Designing a minibinder against a UPF0237 protein

The target is the UPF0237 protein BWY94_01933 from Actinomycetota.

Target sequence: MRTTVIVTALGPDSHGLLAQVATTVAEQNANVDDVSQTVSNGMFTMIMFVSFDQGETTIAELKDALEATGERIGLQIHVQHENIFKFMHRI

Starting binder: MSAREKLERIMDKLKSIYEEMVKKGASAEEIFDELLKVIEENAPDDPNEKKVLKTYLIQLIIKYLNQ

Predicted structure:
Amino acid sequence: MRTTVIVTALGPDSHGLLAQVATTVAEQNANVDDVSQTVSNGMFTMIMFVSFDQGETTIAELKDALEATGERIGLQIHVQHENIFKFMHRI
Amino acid sequence: MSAREKLERIMDKLKSIYEEMVKKGASAEEIFDELLKVIEENAPDDPNEKKVLKTYLIQLIIKYLNQ
Repeated sequence: MRTTVIVTALGPDSHGLLAQVATTVAEQNANVDDVSQTVSNGMFTMIMFVSFDQGETTIAELKDALEATGERIGLQIHVQHENIFKFMHRI
Repeated sequence: MSAREKLERIMDKLKSIYEEMVKKGASAEEIFDELLKVIEENAPDDPNEKKVLKTYLIQLIIKYLNQ
């Protein structure tokens, strides 16, 4: 069964941020389905749609790995399942 | 004040309103609607600046849903 989650990241801009986040996703056996990133006034933002098979990883494992990456590279990273999708259409 | 400082000031305002609404028991939808209104009222028409603020808004809603 395939699950889709939203990954958001926010923090000071630096080189290689997107690459670090995407590498963590790949290491967790998940796929980056879509990415929207913006840099404004030295602030990096990213919203990433990530999918995975529940037999290959879990949302808890993905969340733990991405939050650890965020702490290492200076980004506030959050991972959320489907109950956020209704808000995503309105932004 | 720099553009970055103005952006951070708006983010601080969003967080303050969020905390007040959570304390009063507002729903996720009510919080989202109010914070989006604050973004539209306070952010300039720069779409990149609005995207930073809207990403922050989404992060606040995620925090609320995981309480």

All structures and outcomes described here are computed predictions about the binding interface, not measurements.

Round 1. Arg4, in the binder's first helix, rests against target Asn41. What happens on changing Arg4 to Lys?

Result: Predicted binding is about the same, and the starting design remains the baseline. Lysine only grazes Asn41, which suggests that close packing there matters little.

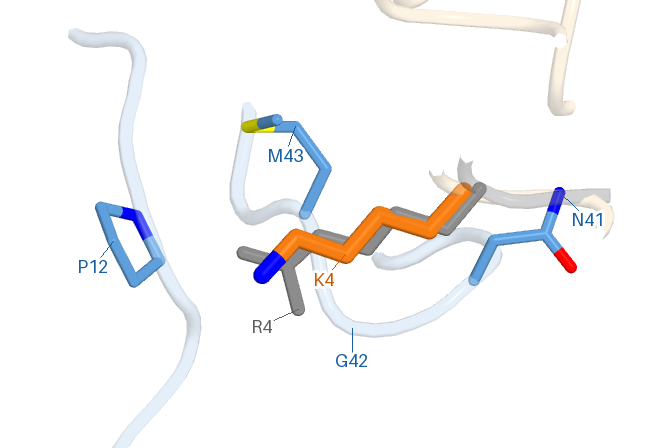
Arg4 to Lys near target Asn41 and Met43, with the old side chain in gray, the new one in orange and target residues in blue. These views use one predicted model apiece and draw its polar contacts as dashes; some don't hold up in repeat predictions, and the text doesn't count them.

Round 2. Phe32, in the binder's second helix, lies against target Phe87, Arg90 and Ile91. How does Phe32 to Tyr fare?

Result: The modelled interface deteriorates, so Phe32 stays. The variant cannot be placed reliably, but the added hydroxyl may be hard to fit into this largely nonpolar patch.

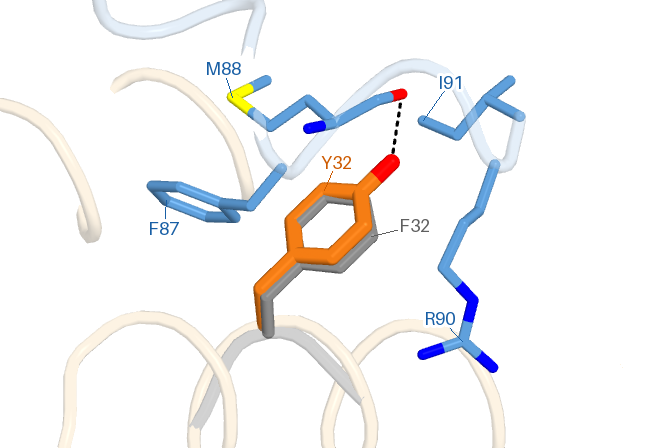
Phe32 to Tyr beside target Phe87, Arg90 and Ile91.

Round 3. Thr55, in the binder's third helix, touches Thr45 on a target strand. What does Thr55 to Ile do?

Result: The prediction hardly moves, and the baseline holds. Isoleucine reaches target Ile47 as well as Thr45, but its bulk may offset the added contact.

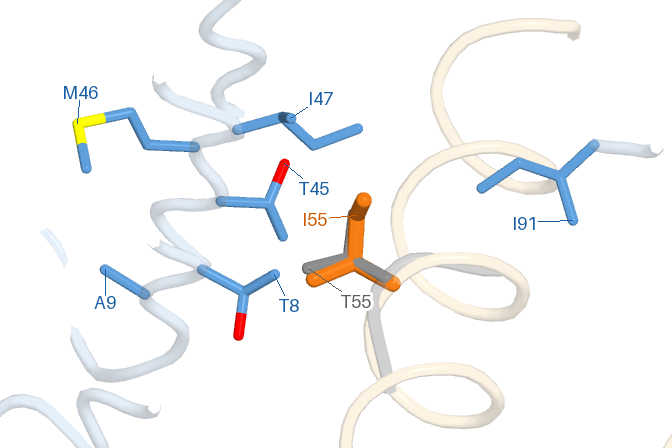
Thr55 to Ile beside target Thr45 and Ile47.

Round 4. Binder Phe32 meets the patch around target Phe87, while Ile62, in the third helix, meets target His78, Gln80 and Ile84. What follows from Phe32 to Lys with Ile62 to Leu?

Result: Predicted binding is far weaker, and both are dropped. No dependable bound structure emerges. Putting a charge in place of a packed ring is a plausible cause, though leucine's different branching could contribute.

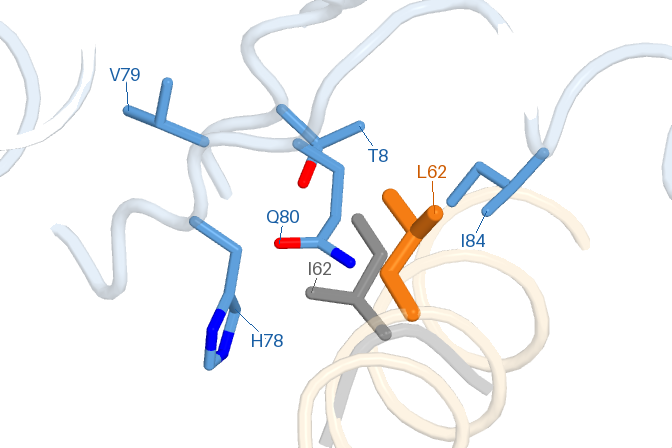
Ile62 to Leu beside target His78, Gln80 and Ile84.

Round 5. Binder Leu7 brushes target Ser40 and Met43, and binder Val52 sits against target Thr45. What comes of Leu7 to Thr with Val52 to Ser?

Result: The design is much less likely to bind, by the model, and is set aside. Its placement is uncertain. Both side chains become smaller and polar, so either could be giving up useful hydrophobic packing.

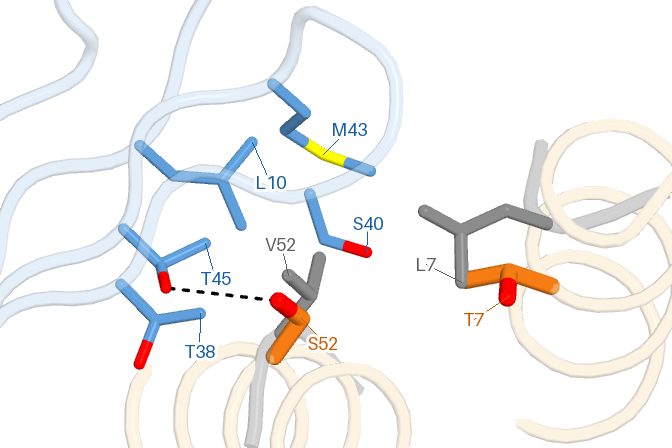
Leu7 to Thr and Val52 to Ser near target Ser40, Met43 and Thr45.

Round 6. In the binder's third helix, Lys54 touches target Ile91, and Ile58 nestles among target Ile84, Phe87, Met88 and Ile91. How do Lys54 to Arg and Ile58 to Met affect things?

Result: The pair is expected to hurt and is not kept. The model settles on no clear binding arrangement. Charge and hydrophobicity are preserved, so shape may matter at one or both positions.

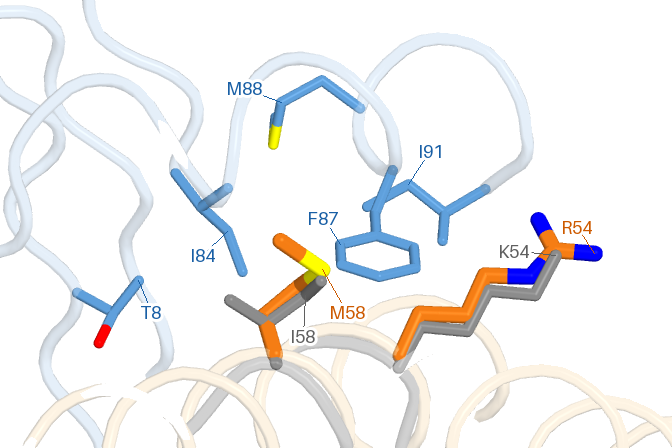
Lys54 to Arg and Ile58 to Met near target Ile84, Phe87, Met88 and Ile91.

Round 7. Early in the same helix, binder Asn48 leans on target Thr38, and binder Glu49 skims target Ser40 and Asn41. What about Asn48 to Lys with Glu49 to Thr?

Result: The modelled interface improves, and both substitutions enter the baseline. Lys48 keeps the contact with target Thr38, while Thr49 hydrogen bonds to target Ser40. The gain could come from that bond, the longer lysine or the shift in charge.

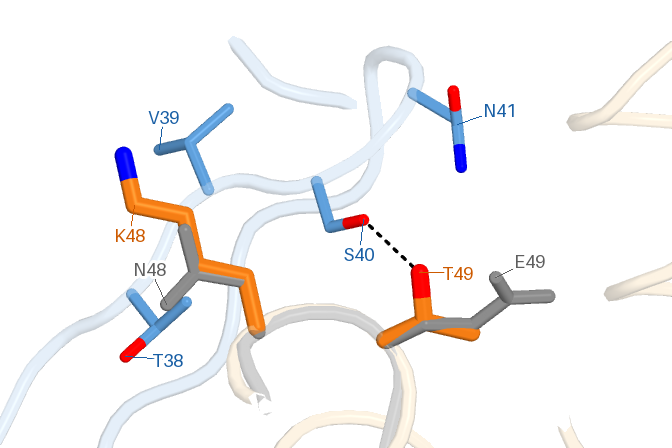
Asn48 to Lys and Glu49 to Thr beside target Thr38, Ser40 and Asn41.

Round 8. Binder Thr49 now hydrogen bonds to target Ser40. What is the effect of Thr49 to Met?

Result: Predicted binding is essentially unchanged, and Thr49 stays. Methionine only brushes target Ser40 and Asn41, and binder Ile58 loses contact with target Phe87. The hydrogen bond therefore seems dispensable.

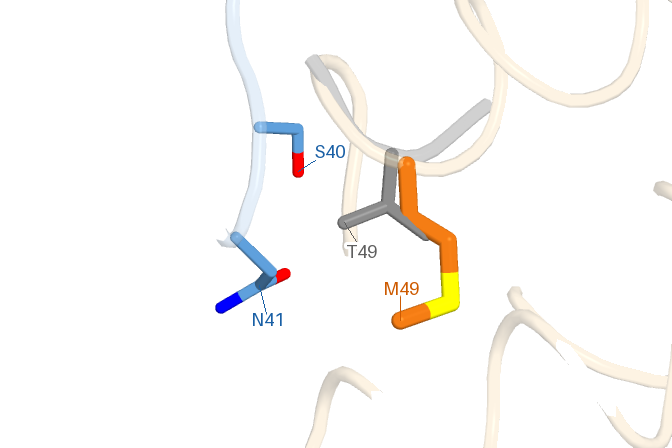
Thr49 to Met beside target Ser40 and Asn41.

Round 9. Binder Ala3 lies just within reach of target Asn41, and binder Lys48 rests on target Thr38. How does the design respond to Ala3 to Tyr with Lys48 to Leu?

Result: The modelled interface deteriorates sharply, so neither is kept. With no trustworthy placement, the cause is open: tyrosine may crowd the target loop, or the lysine's charge may be missed.

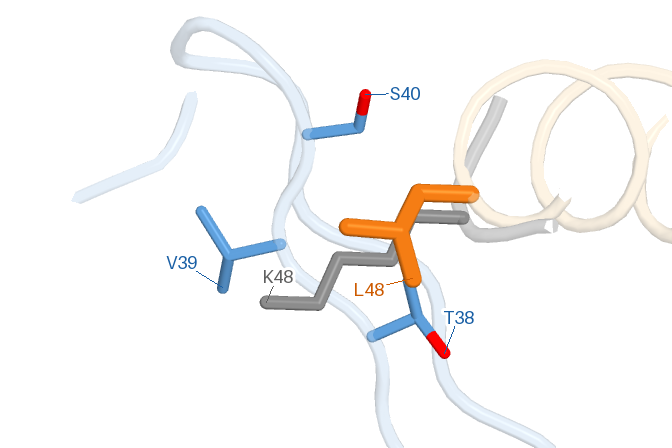
Lys48 to Leu beside target Thr38, Val39 and Ser40.

Round 10. In the starting structure, binder Glu29 forms a salt bridge with target Lys86 and touches Phe87. Binder Leu65 grazes target Gln80, Asn83 and Ile84. What do Glu29 to Leu and Leu65 to Phe bring to the baseline?

Result: Predicted binding is much weaker, and the baseline stands. The variant has no reliable bound position. Leucine cannot form a salt bridge, and phenylalanine may be too large for this edge of the site.

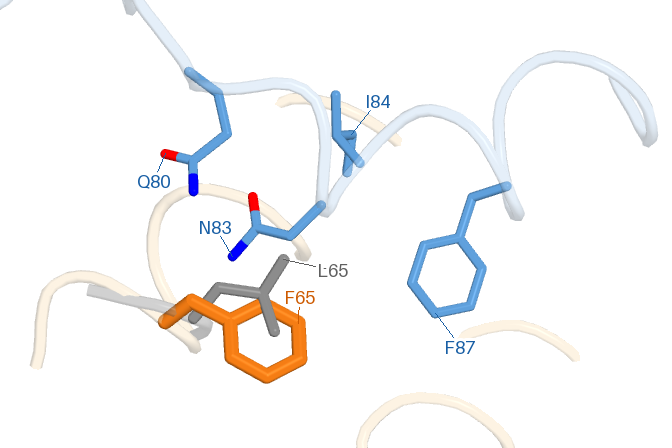
Leu65 to Phe, overlaid on the baseline's pose, near target Gln80, Asn83 and Ile84.

Round 11. Binder Arg4 now both touches target Asn41 and hydrogen bonds to its backbone, while binder Thr49 bonds to target Ser40. What if Arg4 to Lys and Thr49 to Met are combined?

Result: The design is about as likely to bind, by the model, and the baseline is retained. Both new residues make only glancing contact, and binder Ile58 again parts from target Phe87. Neither hydrogen bond appears essential.

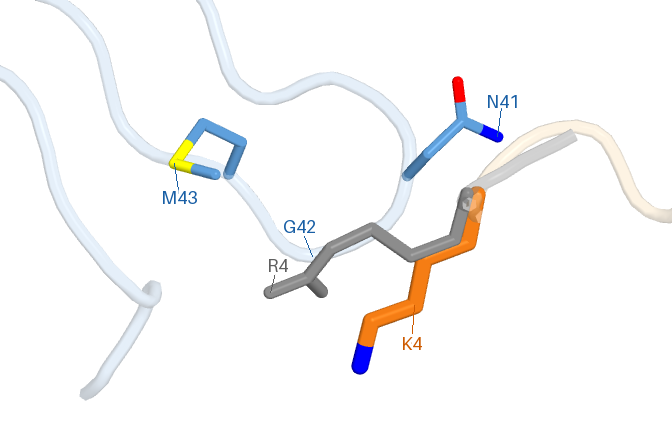
Arg4 to Lys near target Asn41, Gly42 and Met43.

Round 12. Binder Gln59 lies against target Thr8 and His78, hydrogen bonding to Thr8 and the backbone of Gln76. Binder Ile62 contacts target His78, Gln80 and Ile84. Where do Gln59 to Ile and Ile62 to Arg lead?

Result: They are expected to hurt greatly and are discarded. The model cannot position this binder with confidence. Isoleucine's side chain cannot make glutamine's hydrogen bonds, and arginine brings a long, charged group into a packed spot; either could be responsible.

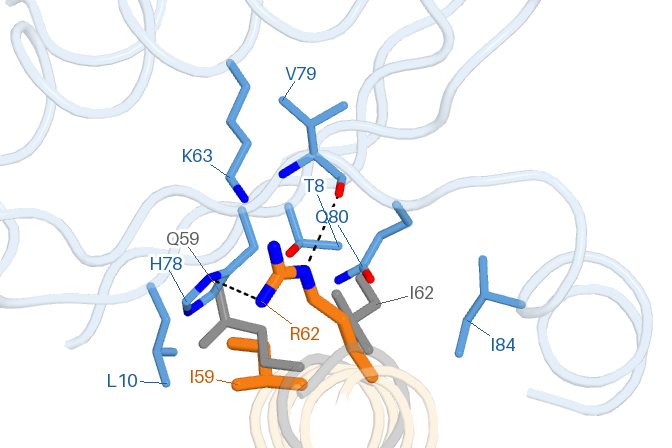
Gln59 to Ile and Ile62 to Arg near target Thr8, His78, Gln80 and Ile84.

Round 13. Binder Leu7 makes only light contact with target Ser40 and Met43. What does Leu7 to Phe do?

Result: Predicted binding is weaker, so Leu7 remains. The ring settles against target Asn41, a contact that does not explain the loss. It may fit less well against the binder's own helices.

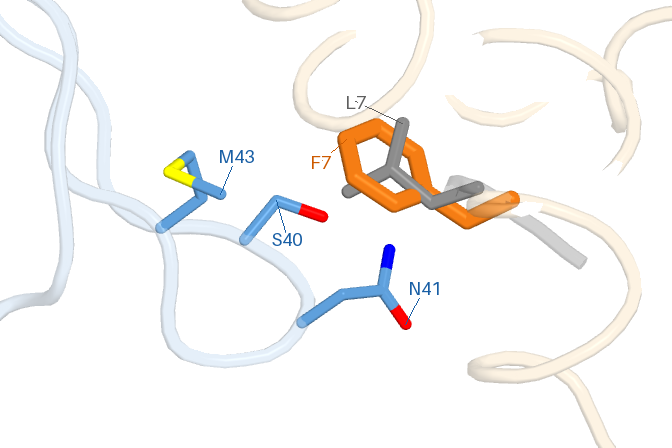
Leu7 to Phe near target Ser40, Asn41 and Met43.

Round 14. In this baseline, binder Thr55 touches target Thr45 and hydrogen bonds to it. How does Thr55 to Val fare?

Result: Predicted binding is stronger, and Val55 joins the baseline. It gives up the hydrogen bond and contacts target Thr45 and Ile47. Isoleucine reached the same residues without benefit on an earlier baseline, so the site may prefer a nonpolar group of threonine's size.

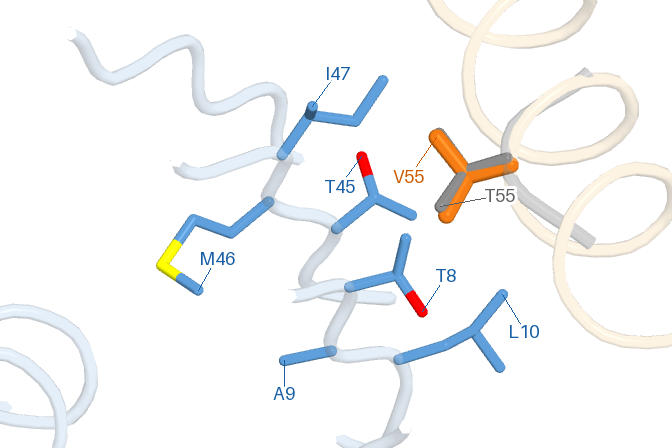
Thr55 to Val beside target Thr45 and Ile47.

Round 15. Binder Ala3 skims target Asn41, and binder Lys63, late in the third helix, has no consistent target contact. What happens with Ala3 to Gly and Lys63 to Glu?

Result: The pair is expected to help, and both are carried forward. Gly3 still only skims Asn41, while Glu63 rests against target His78 and hydrogen bonds to it. A carboxylate suits histidine, making this a plausible source of the gain, though neither substitution is tested alone.

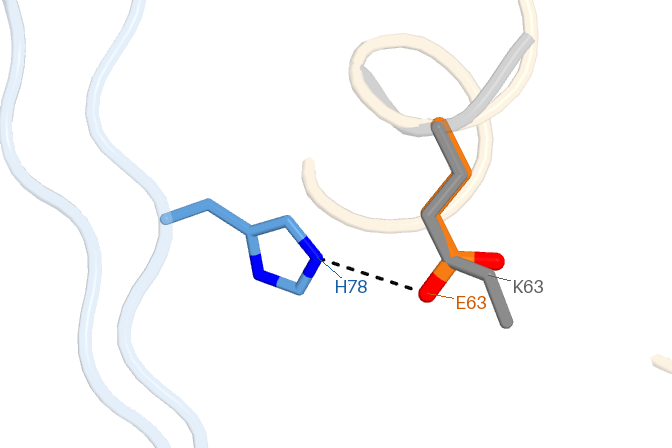
Binder Lys63 to Glu beside target His78.

Round 16. Ala28 and Glu29, in the binder's second helix, both lie against target Phe87. What follows from Ala28 to Leu with Glu29 to Tyr?

Result: The modelled interface deteriorates, and the baseline is kept. Both residues still contact Phe87, and Tyr29 also reaches target Lys86. Elsewhere, binder Ile58 loses target Phe87, binder Ile61 loses target Ile84, and binder Glu63 loses its bond to target His78. The added bulk may nudge the third helix out of position.

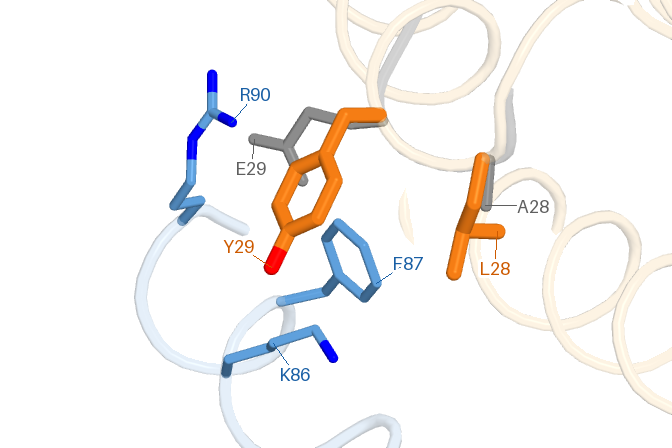
Ala28 to Leu and Glu29 to Tyr near target Lys86, Phe87 and Arg90.

Round 17. Binder Thr49 hydrogen bonds to target Ser40 and Asn41, and binder Lys54 leans on target Ile91. What comes of Thr49 to Glu with Lys54 to Gly?

Result: By the model, the design is far less likely to bind, and neither is adopted. Glu49 bonds only to target Asn41, and Gly54 scarcely reaches Ile91. Binder Arg4 loses its hold on target Asn41, and binder Leu7 shifts from target Met43 to Asn41. Glycine may cost both packing and helix stability, while glutamate may disturb the fit at the loop.

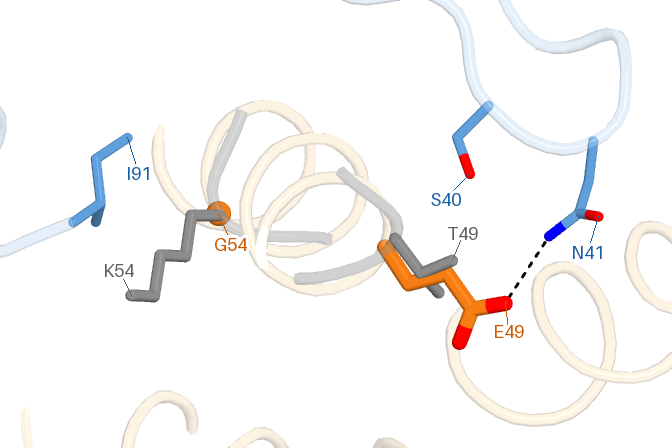
Thr49 to Glu and Lys54 to Gly near target Ser40, Asn41 and Ile91.

The best design comes from round 15, and its predicted binding is far stronger than at the start. It carries Ala3 to Gly, Asn48 to Lys, Glu49 to Thr, Thr55 to Val and Lys63 to Glu.

Final binder: MSGREKLERIMDKLKSIYEEMVKKGASAEEIFDELLKVIEENAPDDPKTKKVLKVYLIQLIIEYLNQ

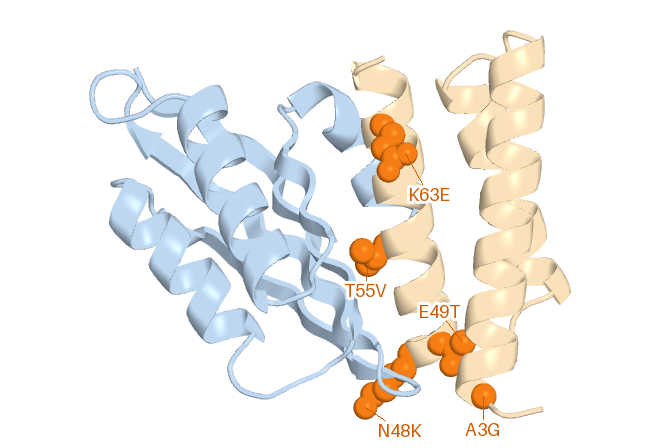
The final complex, with the target in pale blue, the binder in pale orange and side chains that differ from the start as orange spheres.

The predictions favor a binder that covers target Ile84, Phe87, Met88 and Ile91 with well-fitted hydrophobic side chains, here Phe32, Ile58, Ile61 and Ile62. Beside them, binder Lys54 touches target Ile91, and binder Asp33 forms a salt bridge with target Arg90.

Along the target's strands, they favor compact nonpolar residues at binder positions 52 and 55, flanked by hydrogen bonding partners: Gln59 for target Thr8, Gln76 and His78, and Glu63 for target His78. Binder Lys48 with Thr49 suits the stretch from target Thr38 to Asn41, although position 49 also tolerates methionine, and position 4 accepts lysine.

The predictions disfavor tyrosine at binder position 32, phenylalanine at 7 and added bulk at 28 and 29 together. Other paired substitutions suggest, less certainly, avoiding charges at 32 and 62, glycine at 54 and the loss of glutamine at 59.